Q: The target is a response regulatory domain-containing protein: MDKKLPVLVVDDEESLLQVIREALEGYGYRVDTATNCRDALSQIRHTPYEMVILDLLLPDMNGFVLSQEIGRIRPRLKERILFISAVLFGQTTVDHLNAMGAGFLSKPFETTSLVQAVNRISGLTPTA

The starting nanobody, numbered sequentially along its chain, is: EVQLVESGGGLVQAGGSLRLSCVASGIILGDHILAWYRQPPGNERDWVATIIEGLTFYADSVKGRFTVSRDNAKNTLYLQMNSLEPEDTATYYCWDFFDNIWGQGTLVTVSS

Folding the sequences together gives this model.
Amino acid sequence: MDKKLPVLVVDDEESLLQVIREALEGYGYRVDTATNCRDALSQIRHTPYEMVILDLLLPDMNGFVLSQEIGRIRPRLKERILFISAVLFGQTTVDHLNAMGAGFLSKPFETTSLVQAVNRISGLTPTA
Amino acid sequence: EVQLVESGGGLVQAGGSLRLSCVASGIILGDHILAWYRQPPGNERDWVATIIEGLTFYADSVKGRFTVSRDNAKNTLYLQMNSLEPEDTATYYCWDFFDNIWGQGTLVTVSS
């Protein structure tokens, strides 16, 4: 009905990208994918996205650096990033990510948890 | 009250080394996600290196030459720069991801 901006998923694991795409498309999201930071940034420069799902470990840079660059190019996206990672971070790091309004999911995750996080982030509106 | 202050910049000959420091006040760096960026004259700010807990990451242009580290007892982030090239000339900034704060920068000039 209403026009919705797509979701960008950035992860170098192709099979995971397929799983995420299928889960999100099943809920009506449009999904683009990228397997590295350079491709992700190229897509972000050319396409407005609702949010980004971002693996912290990518072949060309870490996802925190990518999130800073995304925020430089598209300032509103900085607060609409869901981080995912197989790296076990300490609770302090996890608490910081969540306090910033960014989501974080540890791999492996349930697709229902992913969809719930995407719904929460995509439903964020500017404060009045 | 939260500040990051860089130091250690200066003029150095190509092939030389410098160590930059970034001292935090008003926060305890601990396990904060910290990074170094640089801004060459007339250009945009470029990422250099990141430290996340015990993990370090580097831009391709500096891999093998630069080393990022931190000393939590001194609440300080470091960047050891070896084999400097004229292209490394820039103002170097430290950045704290959690607080989204930057230092004032320290100028590094590498002469040929």

A: All structures and binding effects here come from computation, not measurement.

Q: Does changing the binder's phenylalanine 57 to isoleucine favour binding or disfavour it?

A: Neither, the prediction suggests. Ile57 in CDR2 rests against target Asn62, but the starting nanobody has no reliable pose for comparison. It remains the working design.

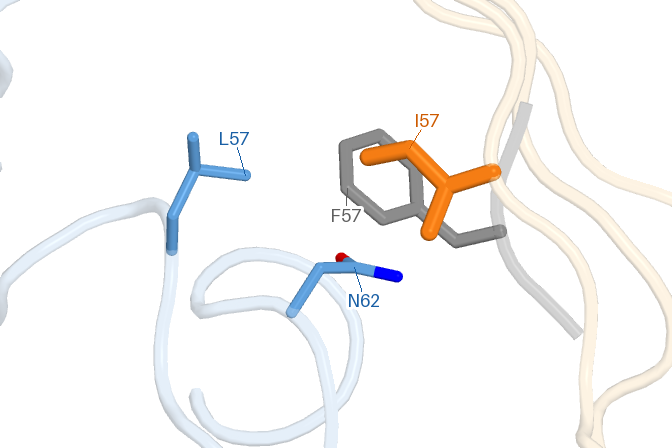
Phenylalanine 57 to isoleucine, with the old side chain gray, the new one orange, and target Leu57 and Asn62 blue. Each close-up shows one of several predicted models, with close polar atoms joined by dashes; some don't hold up in repeat predictions, and the text doesn't count them.

Q: Does isoleucine 33 to tyrosine compromise binding?

A: Yes, predicted binding is poorer. Neither version of this CDR1 position yields a dependable pose, so contacts cannot explain why.

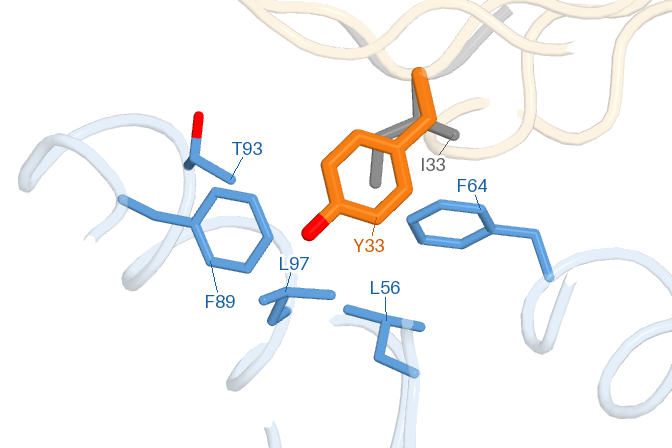
Isoleucine 33 to tyrosine, near target Phe64, Phe89 and Leu97.

Q: Evaluate how asparagine 100 to aspartate affects the binder.

A: It is predicted to outperform the working design, and is kept. The nanobody now docks convincingly, with Asp100 in CDR3 forming a salt bridge to target Lys78. The added negative charge probably helps anchor the loop.

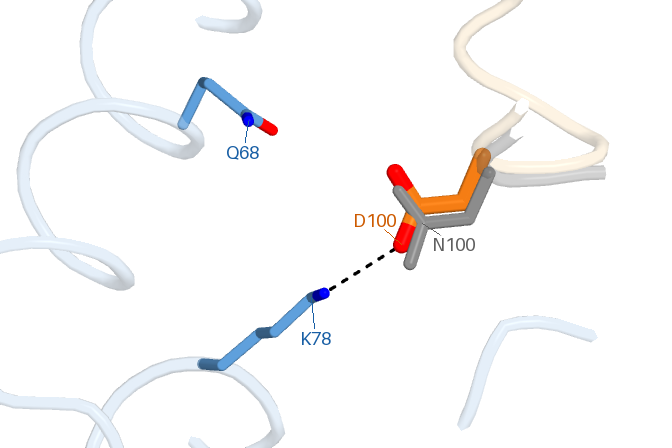
Asparagine 100 to aspartate, near target Gln68 and Lys78.

Q: Would a mutant with isoleucine 52 to valine, threonine 56 to leucine and phenylalanine 57 to methionine be preferred?

A: Yes, modelled binding improves, and all three CDR2 replacements carry forward. Val52 retains target Phe64 and Phe89, position 56 still has no lasting contact, and Met57 keeps target Asn62 but releases target Leu57. Binder Asp31 also leaves target Thr92. No single replacement can take the credit.

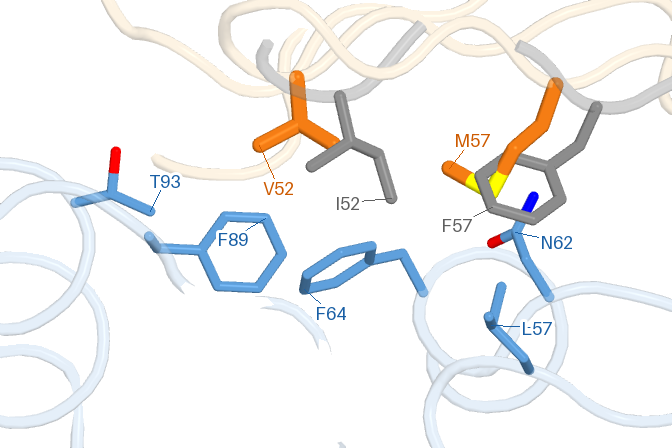
Isoleucine 52 to valine and phenylalanine 57 to methionine, near target Asn62, Phe64 and Phe89.

Q: Does leucine 55 to glycine make a better binder?

A: No, a far poorer one is predicted. Leu55 in CDR2 leans on target Val87, whereas the mutant has no reliable pose. Glycine removes that hydrophobic side chain and may loosen the loop.

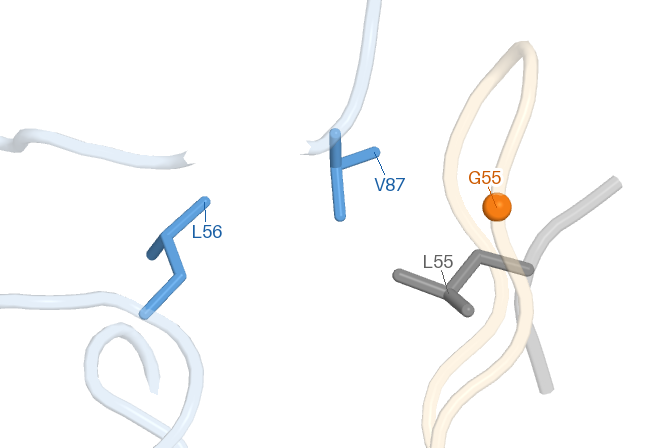
Leucine 55 to glycine, near target Leu56 and Val87.

Q: Does glutamate 53 to glutamine favour binding or disfavour it?

A: It disfavours it in the model. Both residues touch target Phe89 and hydrogen-bond to the Gly90 backbone, but glutamine trades a bond with target Thr93 for one with the Leu88 backbone. The carboxylate may be the better partner for the threonine's hydroxyl.

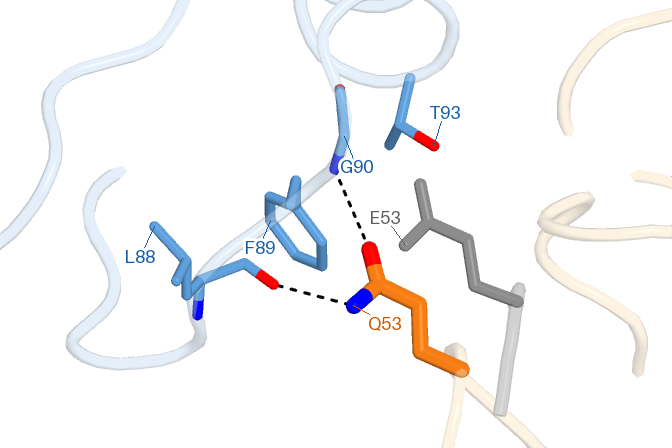
Glutamate 53 to glutamine, near target Leu88, Phe89, Gly90 and Thr93.

Q: Does isoleucine 33 to valine compromise binding?

A: No, it is a predicted improvement and joins the working design. Val33 still meets target Phe64, and binder Asp31 regains target Thr92. Since tyrosine fares worse, this spot seems to suit a compact side chain.

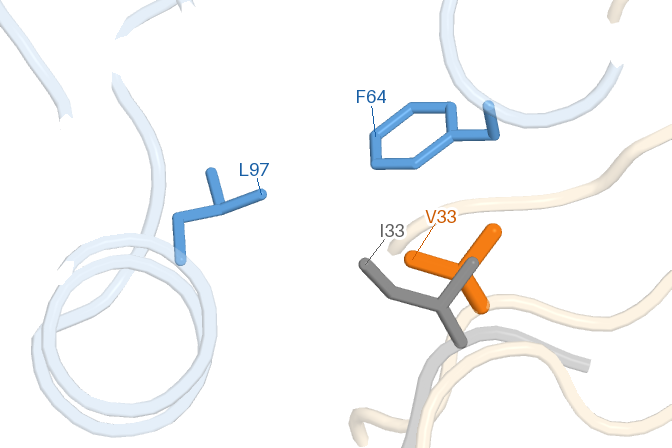
Isoleucine 33 to valine, near target Phe64 and Leu97.

Q: Evaluate valine 33 to isoleucine, threonine 50 to histidine and valine 52 to threonine together.

A: This mutant is expected to underperform by a wide margin. Ile33 keeps target Phe64, and His50 reaches it too while still bonding to target Asn62. However, Thr52 loses Phe64 and only grazes target Phe89, and binder Trp47 leaves target Met61. A hydroxyl may suit those aromatic rings poorly, though its effect is not isolated.

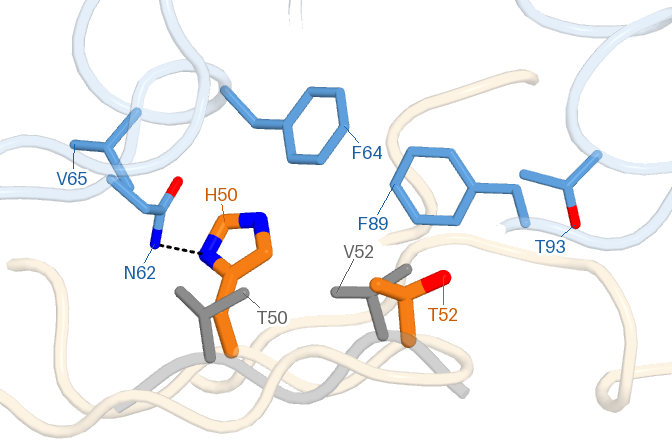
Threonine 50 to histidine and valine 52 to threonine, near target Asn62, Phe64 and Phe89.

Q: Would phenylalanine 97 to leucine be preferred for engaging the target?

A: No, the working design is predicted to bind better. Leu97 in CDR3 still touches target Phe64 and Met100, but binder Asp100 loses its salt bridge. The ring may help position the loop.

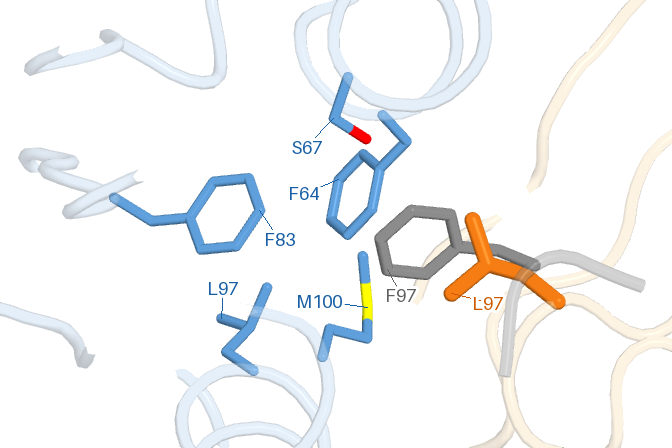
Phenylalanine 97 to leucine, near target Phe64, Phe83 and Met100.

Q: Is the mutant with isoleucine 28 to arginine and aspartate 31 to asparagine a better binder?

A: Yes, by prediction, and both CDR1 replacements stay. Position 28 has no persistent contact either way, Asn31 lies against target Thr92 as aspartate does, and binder Phe98 loses target Thr93. These contacts do not explain the gain.

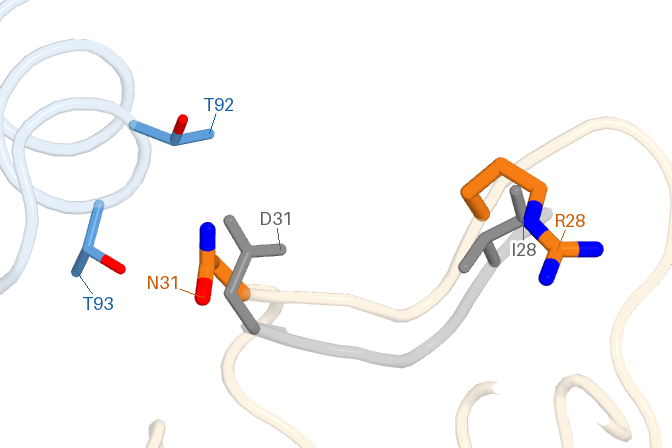
Isoleucine 28 to arginine and aspartate 31 to asparagine, with target Thr92 and Thr93.

Q: Do leucine 55 to tyrosine, phenylalanine 98 to glutamine and aspartate 100 to alanine together favour binding?

A: They strongly disfavour it in the model, leaving no trustworthy pose. In the working design, Leu55 skims target Leu57 and Val87, Phe98 covers target His96, Leu97 and Met100, and Asp100 pairs with target Lys78. Losing both a ring and a charge plausibly contributes.

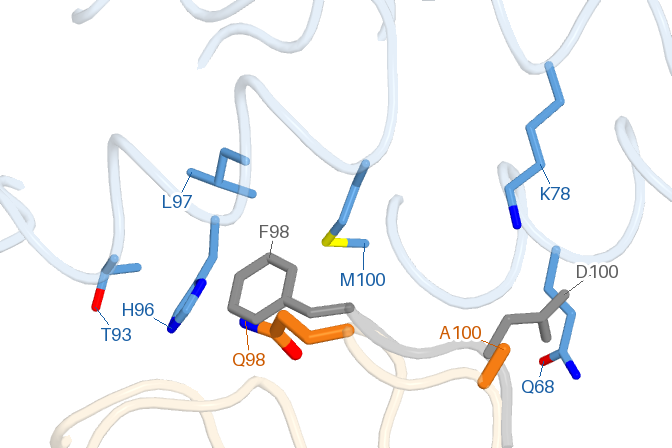
Phenylalanine 98 to glutamine and aspartate 100 to alanine, near target Lys78, His96, Leu97 and Met100.

Q: Do threonine 50 to leucine, phenylalanine 97 to leucine and phenylalanine 98 to tyrosine compromise binding?

A: Yes, the predicted loss is large. Leu50 meets target Phe64 but gives up the hydrogen bond to Asn62, Leu97 only brushes target Phe64 and Met100, and Tyr98 loses target Leu97. New contacts elsewhere apparently fail to compensate. Only the replacement at 97 is also seen to hurt alone.

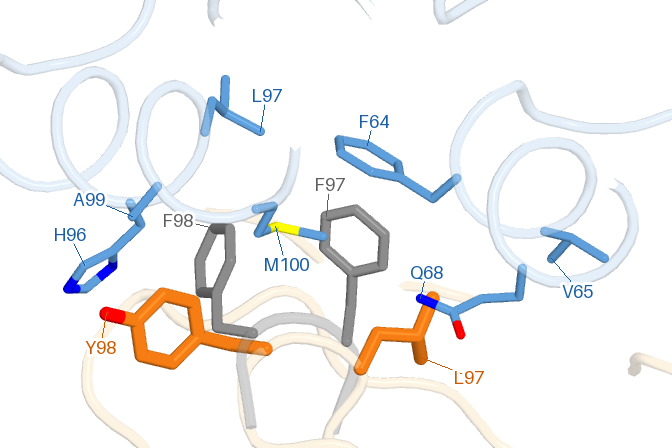
Phenylalanine 97 to leucine and phenylalanine 98 to tyrosine, near target Phe64, His96 and Met100.

Q: Does leucine 29 to valine make a better binder?

A: No, the two are predicted to be on par, so leucine stays. Neither residue steadily contacts the target, although binder His32 now reaches target His96.

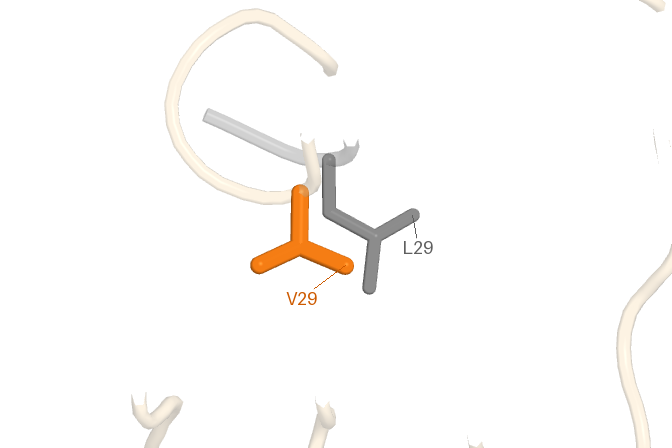
Leucine 29 to valine, with no target residue close enough to show.

Q: Does glycine 54 to glutamine favour binding or disfavour it?

A: Neither, it seems from the model. This CDR2 position makes no lasting contact before or after, which may explain its tolerance. Glycine stays.

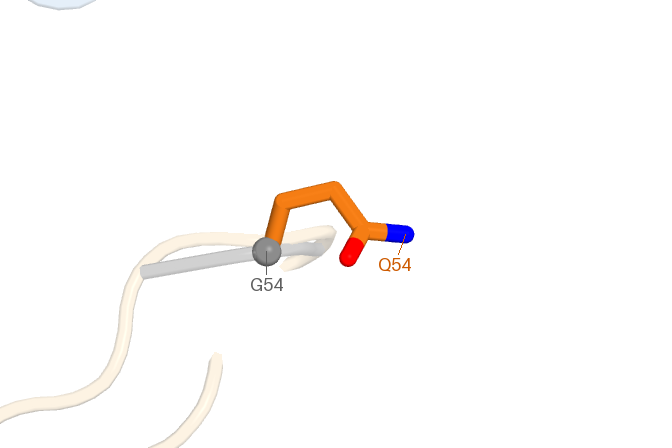
Glycine 54 to glutamine, with no target residue nearby.

Q: Is the aspartate 100 to isoleucine mutant a better binder?

A: No, it is computed to be poorer. Ile100 finds no steady partner, and the salt bridge to target Lys78 disappears. Binder Tyr37 and Trp95 gain hydrogen bonds to target Gln68, but given the asparagine result, the charge appears to matter more.

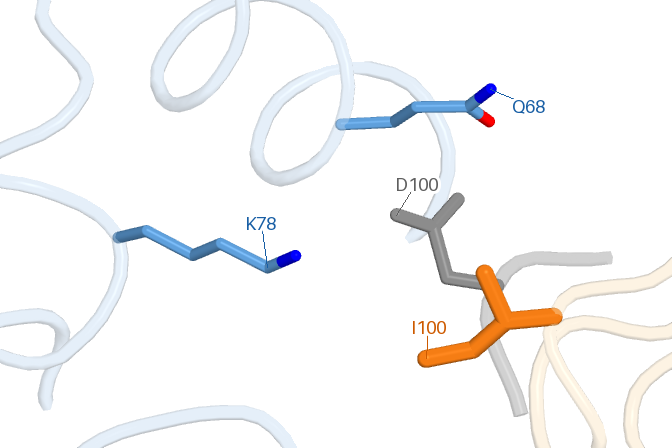
Aspartate 100 to isoleucine, near target Gln68 and Lys78.

Q: Does phenylalanine 97 to valine favour binding or disfavour it?

A: It sharply disfavours predicted binding. Phe97 nestles among target Phe64, Phe83 and Met100, while Val97 merely grazes target Gln68. Smaller even than leucine, valine probably cannot fill that hydrophobic patch.

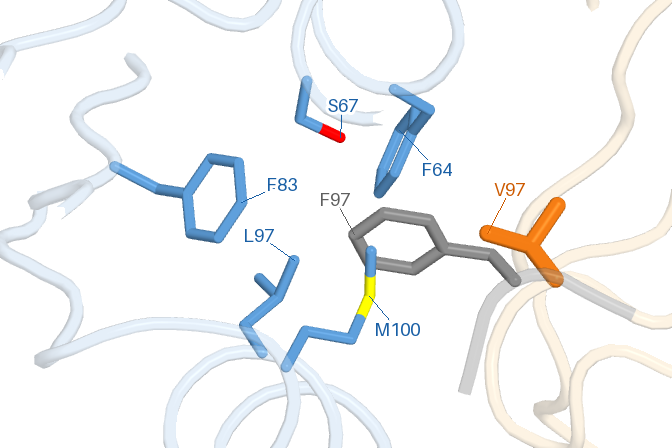
Phenylalanine 97 to valine, near target Phe64, Phe83 and Met100.

Q: Do valine 52 to alanine and tryptophan 95 to tyrosine compromise binding?

A: Yes, modelled binding weakens. Tyr95 preserves the contact with target Gln68, but Ala52 loses target Phe89 and scarcely reaches Phe64. Binder Phe97 also slips off target Phe83 and Met100. Alanine may be too small, though either replacement could be responsible.

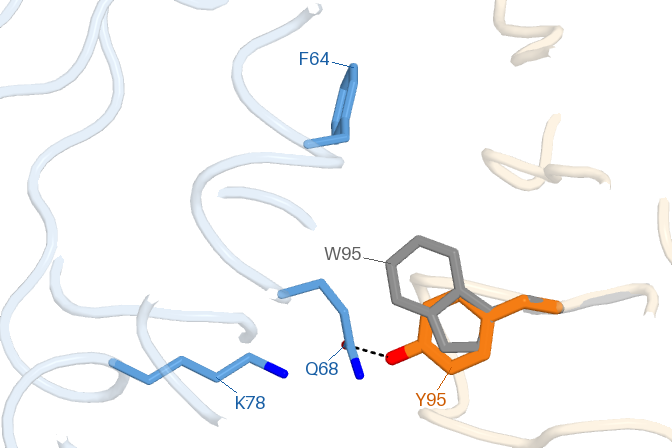
Tryptophan 95 to tyrosine, near target Phe64, Gln68 and Lys78.

Q: Evaluate threonine 50 to glutamine, glutamate 53 to isoleucine and phenylalanine 97 to isoleucine.

A: The mutant is predicted to underperform badly, with no credible pose. The replacements disturb Thr50's bond to target Asn62, Glu53's bonds to target Gly90 and Thr93, and Phe97's hydrophobic packing all at once, so the blame cannot be divided.

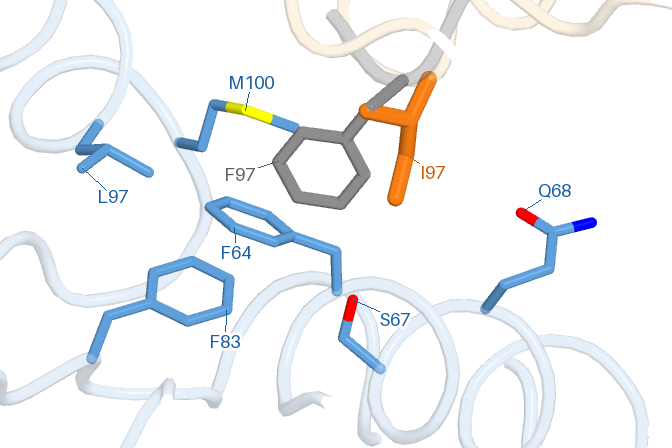
Phenylalanine 97 to isoleucine, laid onto the working design's pose near target Phe64, Phe83 and Met100.

Q: Which design is best overall?

A: The working design carrying Arg28, Asn31, Val33, Val52, Leu56, Met57 and Asp100. It has a confidently modelled interface and is predicted to bind far better than the start.

Its sequence is: EVQLVESGGGLVQAGGSLRLSCVASGIRLGNHVLAWYRQPPGNERDWVATIVEGLLMYADSVKGRFTVSRDNAKNTLYLQMNSLEPEDTATYYCWDFFDDIWGQGTLVTVSS

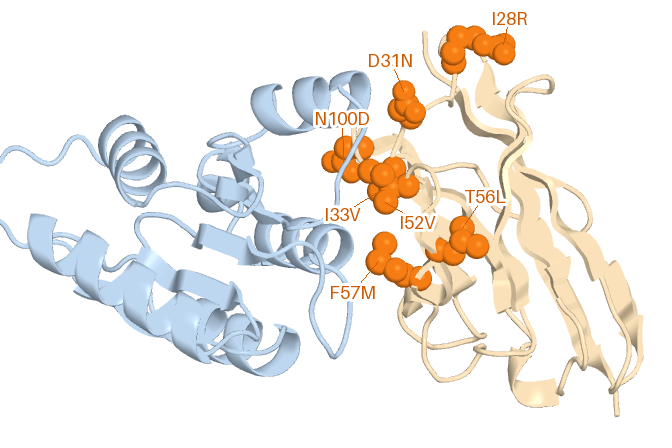
The final complex, with the target pale blue, the binder pale orange and side chains that differ from the start as orange spheres.

Q: What does this target want from a binder?

A: The predictions favour hydrophobic cover around target Phe64: compact valines at binder positions 33 and 52, Met57 alongside, and an aromatic Phe97 reaching target Phe83 and Met100. Binder Phe98 extends that cover over target His96 and Leu97, while Trp47 meets target Met61 and Val65, and Trp95 meets target Gln68.

They also favour polar anchors: a negative Asp100 for target Lys78, Glu53 for target Gly90 and Thr93 and, less certainly, Thr50 for target Asn62.

They argue against tyrosine at binder position 33, glycine at 55, a smaller aliphatic residue at 97, and removing the charge at 53 or 100. Polar or tiny residues at 52 also look risky, though that evidence comes only from combined replacements.